The binder covers a largely helical face of CueR, a copper-responsive transcriptional regulator. This surface is a stretch of leucine, phenylalanine and methionine side chains bordered by charged and polar ones.

Target sequence: MKIGDVAEQTAMSVKSIRYYHDIGLVKGNRGANGYREYNAQQVSSLLFVQHCRELGFSIEECRSLLLLKHDPKRCASDVKKLASEHLQALEQKMQRLQALHQELSGLVAQCQGGDSPDCPIIDGLSGKCCHDN

Starting binder, a 67-residue miniprotein: SSEMEELKPEIKLFIKMLADILDEEGDGKVTKDDVLDFFDDDPEMQKMLKKLIKVAGVEFPGSSSNS

In silico complex, binder last:
Amino acid sequence: MKIGDVAEQTAMSVKSIRYYHDIGLVKGNRGANGYREYNAQQVSSLLFVQHCRELGFSIEECRSLLLLKHDPKRCASDVKKLASEHLQALEQKMQRLQALHQELSGLVAQCQGGDSPDCPIIDGLSGKCCHDN
Amino acid sequence: SSEMEELKPEIKLFIKMLADILDEEGDGKVTKDDVLDFFDDDPEMQKMLKKLIKVAGVEFPGSSSNS
Repeated sequence: MKIGDVAEQTAMSVKSIRYYHDIGLVKGNRGANGYREYNAQQVSSLLFVQHCRELGFSIEECRSLLLLKHDPKRCASDVKKLASEHLQALEQKMQRLQALHQELSGLVAQCQGGDSPDCPIIDGLSGKCCHDN
Repeated sequence: SSEMEELKPEIKLFIKMLADILDEEGDGKVTKDDVLDFFDDDPEMQKMLKKLIKVAGVEFPGSSSNS
């Protein structure tokens, strides 16, 4: 596939595909006319890099992940380190969202049952709910 | 809740990345156990990964839906 066809299939810009070739991250083959052509494996490698970049991995981290993907005999310790850091970040985001959701649900339930015009959500936001303990 | 909807695709993309790395034959048959076994020396990491797979509803070929 020529670079223009690759860009259309992957939804990547031609500029990005050329950049990845120039830095040696994902190279295409040179055809008889000097045009760059990409086979199915090279297109797969471009998609893998795009996904890694979307996850926030640096160019050099993408290089390390690609090397492991193409050479399974390589030690997996670098991949475990990168994956562990990302997993921990994802879990922390999830835990914060779940905790916030549970706190807000509890405050809403208190407002729904209250006879008083004073809503504990307003007091909780002002930090007064534990003041008089 | 919109932040949780954005987090699930990120979890799915991350698990796909791991599966692609572990898919030595390129046949797309990397299982949940294969991904977990990659961290067999780190039980805390396996626990985190199981939780994220469940929350995001990640599907693996020939795995958890069989029983």

The binder's first helix runs from target Leu97 to Phe48, its second meets target Lys80, and its third lies along target Leu87 and Met94. All structures and binding effects here are computed estimates, untested by experiment. Each candidate adds substitutions to the parent, the best binder so far.

Does a candidate with E3P and F38V gain or lose affinity compared with the starting design?

Result: It gains predicted affinity and becomes the parent. In helix 1, Pro3 touches target Leu97 as the glutamate did. In helix 2, Val38 gives up the phenylalanine's backbone hydrogen bond to target Lys80 but rests against both Lys80 and Val79. Binder Ile21 also gains a backbone hydrogen bond to target Arg74. The smaller valine may let this edge settle closer, though either substitution could be responsible.

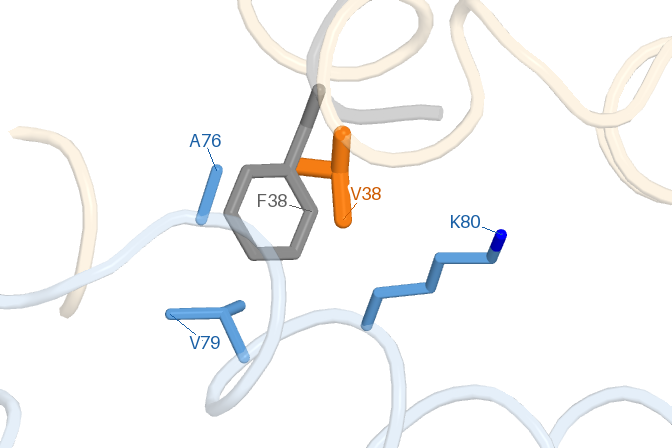
F38V beside target Ala76, Val79 and Lys80, with the old side chain gray, the new one orange and target residues blue. Each close-up shows one of several predicted models, with close polar atoms joined by dashes; only those that persist from model to model count as bonds in the text.

Do P9A and M45D compromise binding relative to that parent?

Result: No, they are a predicted improvement, and both are carried forward. Position 9 makes no lasting target contact before or after. In helix 3, Met45 touches target Ser84, Leu87 and Gln88, whereas Asp45 keeps only Leu87. The contacts do not explain the gain. Alanine may simply suit the middle of helix 1 better than proline, which disrupts helical hydrogen bonding.

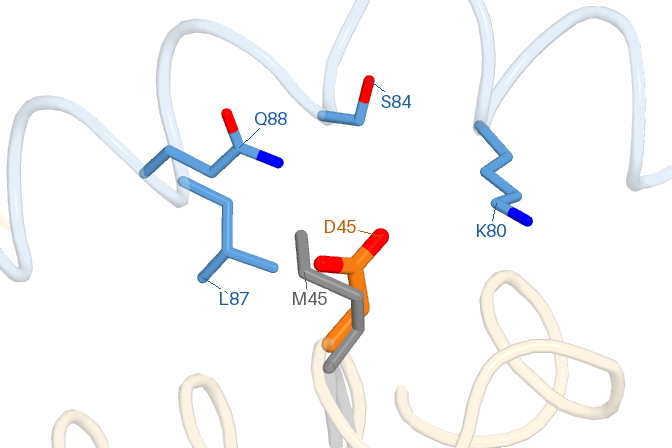
M45D with target Lys80, Ser84, Leu87 and Gln88.

Would a candidate with F14M and L49Y bind better or worse than the parent?

Result: Much worse, by prediction, so the parent stays. Binder Phe14 sits among target Leu55, Ala83, His86, Leu87 and Leu90. Methionine reaches all of these and Phe57 too, but a flexible chain may fill the space less well than a flat ring. Meanwhile, Tyr49 loses the leucine's contact with target Leu87, so the cost could come from either position.

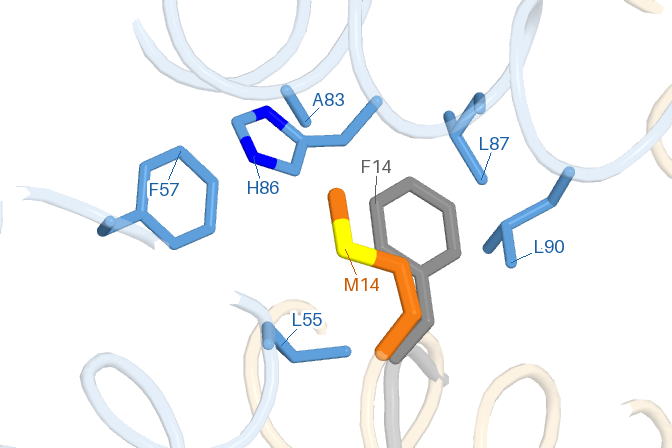
F14M among target Leu55, Phe57, Ala83, His86, Leu87 and Leu90.

If D20Y and L52D went into the binder, would the complex be more or less stable?

Result: Far less stable in the model, and neither is kept. Asp20 touches target Phe48, while Tyr20 also reaches Ser44, Leu66 and Lys69 and hydrogen bonds to Ser45 and Lys69. In helix 3, however, Asp52 abandons the leucine's contacts with target Leu90 and Met94 and brings a negative charge near Glu91. Lost hydrophobic packing and repulsion probably outweigh anything the tyrosine offers.

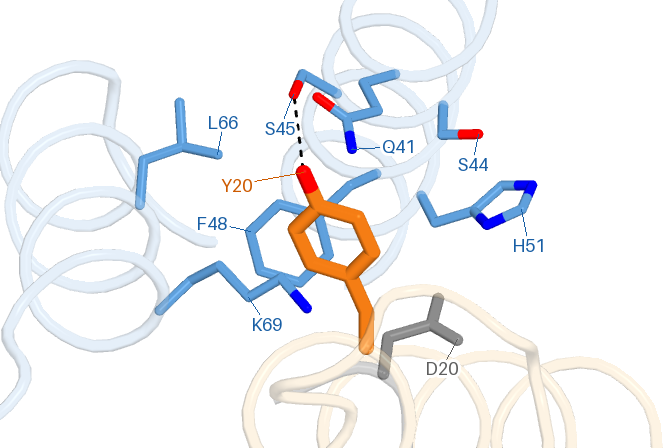
D20Y with target Ser44, Ser45, Phe48, Leu66 and Lys69.

Is affinity gained or lost with L22N, E24A and L52F?

Result: Predicted affinity is lost, and the parent stands. Binder Leu22 only grazes target Arg74, but Glu24 forms a salt bridge with it. Neither replacement holds a contact, and binder Ile21 loses its hydrogen bond to that arginine. Phe52 keeps target Leu90 and Met94 and adds Leu87 and Glu91. Release of Arg74 is a plausible cause, although the larger ring could also fit poorly.

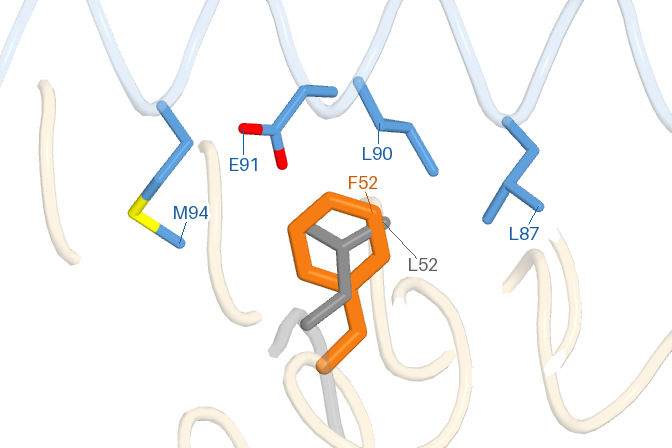
L52F against target Leu87, Leu90, Glu91 and Met94.

Do E10D and F14W compromise binding?

Result: Yes, severely, according to the model, and both are dropped. Binder Glu10 lies against target Leu90 and pairs with Lys93, whereas the shorter aspartate merely brushes them. Trp14 retains most of the phenylalanine's neighbors but loses target His86. Its larger ring may sit awkwardly here, with the lost salt bridge possibly adding to the cost.

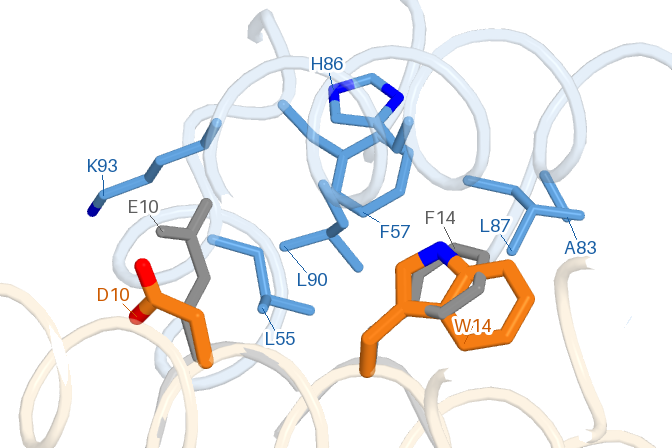
F14W and E10D near target Leu55, Ala83, His86, Leu87, Leu90 and Lys93.

Would the candidate carrying E24D and D45K bind better or worse?

Result: Neither; predicted binding is about the same, and the parent is retained. Asp24 preserves the salt bridge to target Arg74, though with less packing than glutamate. Lys45 still touches target Leu87 and adds Ser84. Unless the two effects cancel, binder position 45 seems indifferent to the sign of its charge.

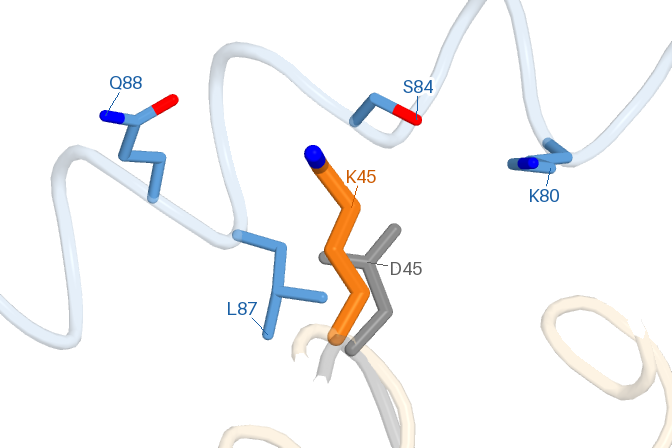
D45K with target Lys80, Ser84, Leu87 and Gln88.

With F39Q and L52H in the binder, would the complex be more or less stable?

Result: Much less stable, as computed, so the candidate is set aside. Phe39 in helix 2 covers target Lys80, Ser84 and Leu87, while glutamine makes only glancing contact. Binder Asp42 also loses its salt bridge to Lys80. His52 keeps the leucine's partners, adds target Leu87 and hydrogen bonds to Glu91. That bond apparently cannot repay making both hydrophobic positions more polar.

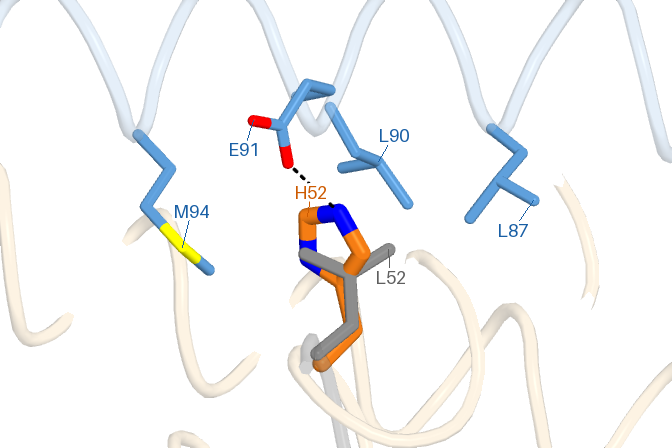
L52H beside target Leu87, Leu90, Glu91 and Met94.

Does a candidate with L49N and K51R gain or lose affinity?

Result: It loses predicted affinity and is not adopted. Asn49 still touches target Leu87, and Arg51 reproduces the lysine's salt bridge to target Glu91 and contact with Met94. With the partners unchanged, chemistry is the likelier explanation: a polar amide is a poor match for a leucine surface, and asparagine favors helices less than leucine does.

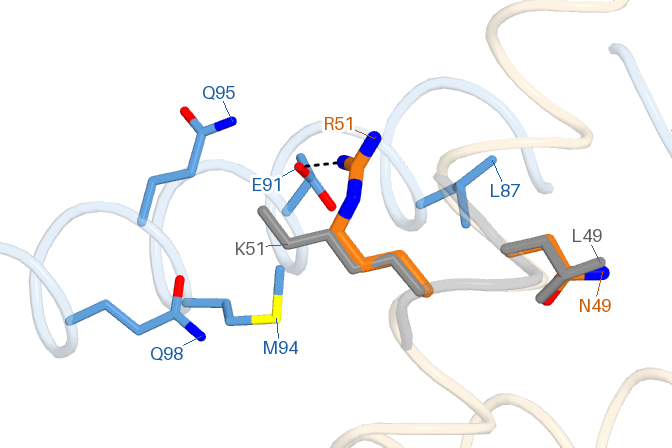
K51R and L49N with target Leu87, Glu91 and Met94.

Do F14L and L22S compromise binding relative to the parent?

Result: Yes, the predicted loss is large, and the parent remains. Leu14 is still hydrophobic but no longer reaches target Ala83. Ser22 gives up a faint contact with target Arg74, and binder Ile21 loses its hydrogen bond there, as it did in the candidate with L22N. Leucine may underfill the space at 14, while a polar residue at 22 may loosen the end of helix 1.

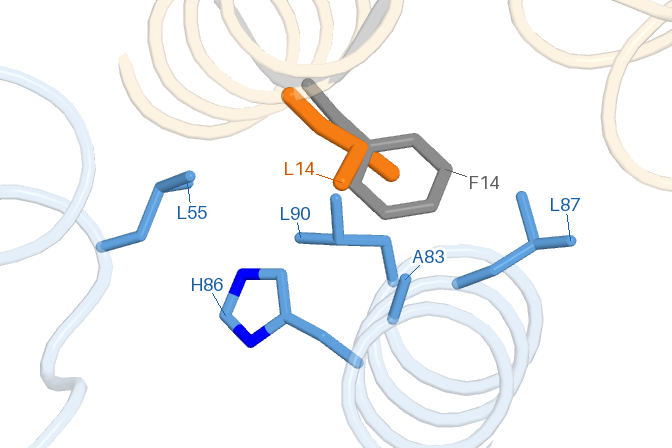
F14L among target Leu55, Ala83, His86, Leu87 and Leu90.

Would L13F, F14Q and I21V make the binder better or worse?

Result: Far worse by prediction, and none is kept. In the parent, Leu13 touches target His51, Glu54 and Leu55, while Ile21 meets target Phe48, Lys69 and Val79. The candidate cannot be placed reliably on the target, so its contacts are unknown. A polar glutamine in Phe14's hydrophobic surroundings is a reasonable suspect, but extra bulk at 13 or shorter reach at 21 could contribute.

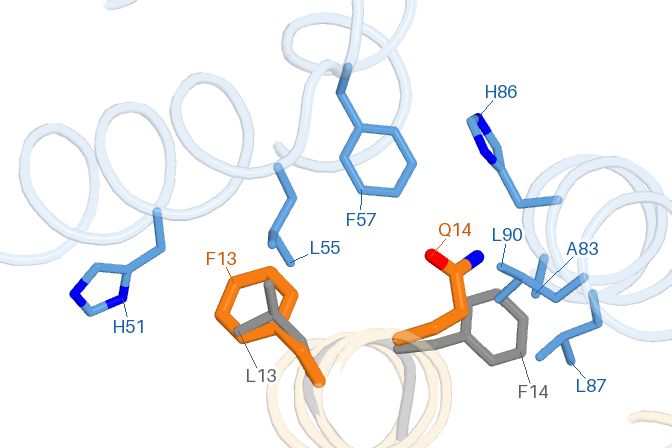
F14Q and L13F near target His51, Leu55, Ala83, His86, Leu87 and Leu90.

If M17Y, L22F and L49I went in together, would the complex be more or less stable?

Result: It is predicted to be far less stable, leaving the parent in place. Binder Met17 nestles among target Phe48, Cys52, Leu55 and Phe57, Leu22 skims Arg74, and Leu49 meets Leu87. The candidate yields no trustworthy binding arrangement to compare. A rigid, hydroxyl-bearing tyrosine may not fit where methionine bends into place, but the three substitutions cannot be separated.

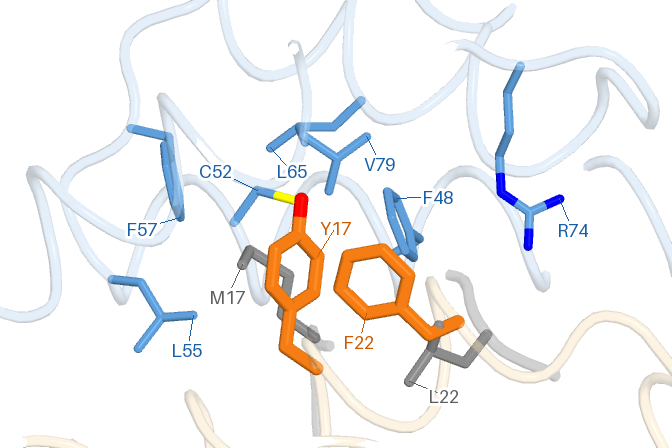
M17Y and L22F with target Phe48, Cys52, Leu55, Phe57 and Arg74.

Is affinity gained or lost when E10D is paired with F14L?

Result: Much of the predicted affinity is lost, and the pair is discarded. This time Asp10 keeps both the contact with target Leu90 and the salt bridge to Lys93, while Leu14 again misses target Ala83. Since F14L accompanies a large loss with two different partners, removing the phenylalanine is the most economical explanation.

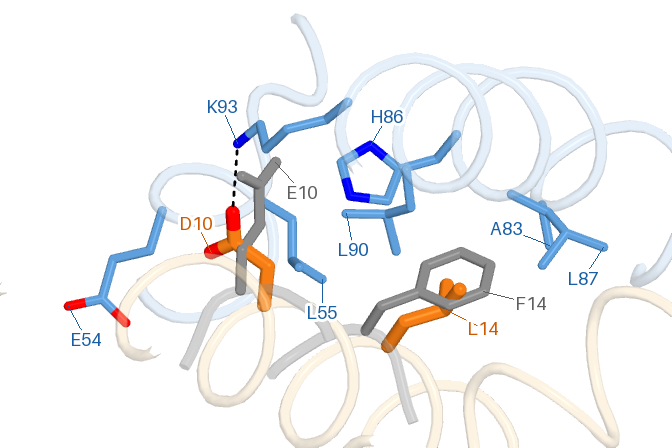
F14L and E10D with target Leu55, Ala83, His86, Leu87, Leu90 and Lys93.

Do D41V and L49V compromise binding?

Result: Yes, modelled binding weakens, so the parent stays. In the loop after helix 2, Val41 touches target Lys80 but cannot replace the aspartate's salt bridge, although binder Asp45 picks one up. Val49 still meets target Leu87, yet binder Phe14 loses target Leu55 and binder Phe39 loses Ser84. A shorter, branched residue at 49 may support the surrounding packing less well.

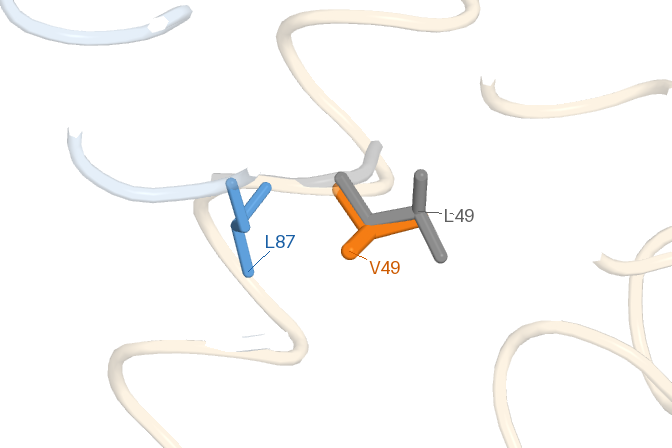
L49V beside target Leu87.

Would a candidate with L13I and V55F bind better or worse?

Result: Neither; it is expected to bind about equally well and does not replace the parent. Ile13 keeps the leucine's contacts with target His51, Glu54 and Leu55. Phe55 touches target Met94 as valine does and extends to Gln98. Both positions appear to tolerate these hydrophobic exchanges, with no net benefit from the added reach.

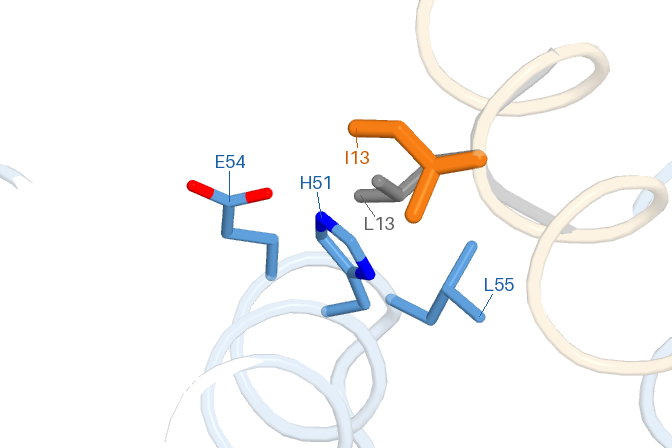
L13I against target His51, Glu54 and Leu55.

With A19S, M48K and S65N, would the complex be more or less stable?

Result: More stable in the model, and all three are carried forward. Positions 19 and 65 have no persistent target contact in either form. Met48 lies against target Leu87, Gln88 and Glu91. Lys48 leaves Leu87, stays beside Glu91 and hydrogen bonds to Gln88, as binder Asp45 now does too. Lysine plausibly suits this polar, acidic rim, although its effect is not isolated.

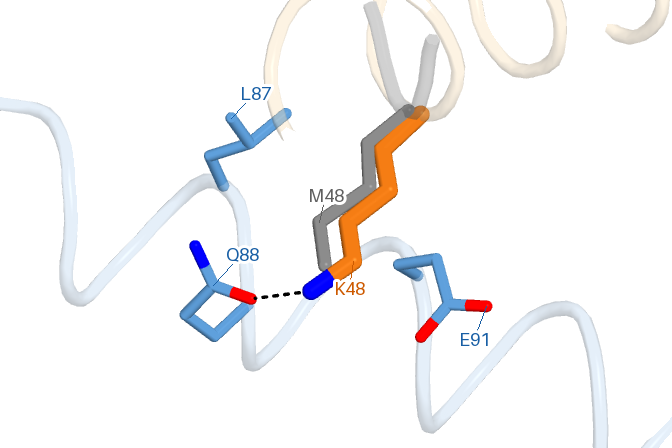
M48K with target Leu87, Gln88 and Glu91.

This candidate is the best overall. It carries E3P, P9A, A19S, F38V, M45D, M48K and S65N, has a confidently modelled interface, and is predicted to bind far better than the starting design.

Final binder: SSPMEELKAEIKLFIKMLSDILDEEGDGKVTKDDVLDVFDDDPEDQKKLKKLIKVAGVEFPGSSNNS

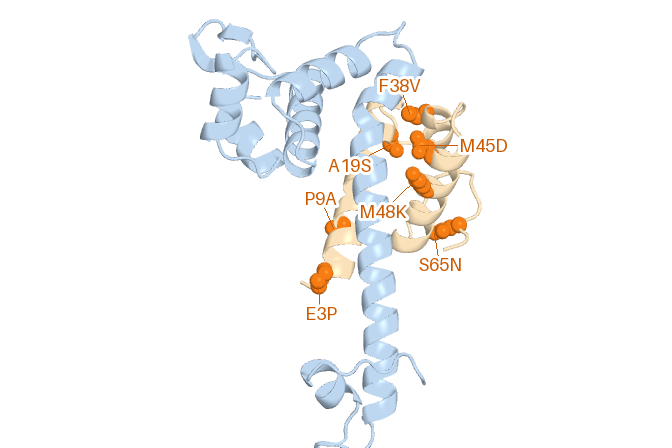
The whole final complex, with the target pale blue, the binder pale orange and side chains that differ from the start as orange spheres.

What, then, does this target want? Because substitutions come in groups, each assignment is an inference, but the predictions favor a closely fitted hydrophobic center. Binder Phe14 lies against target Ala83, His86, Leu87 and Leu90, and every candidate replacing it fares far worse. Flexible Met17 fits beside target Phe48 and Phe57, while binder Phe39, Leu49 and Leu52 cover target Leu87, Leu90 and Met94.

Around that center, the predictions favor binder acids at 10, 24 and 41–42, facing target Lys93, Arg74 and Lys80 respectively. They also favor a compact valine at binder position 38, lysine at 48 near target Gln88, and helix-friendly alanine at 9. Binder positions 13, 45 and 55 allow some latitude. They argue against resizing Phe14, replacing Leu49, placing polar groups at binder positions 22, 39 or 52, and bringing an acid close to target Glu91. Extra contacts alone do not secure better predicted binding when the central fit is disturbed.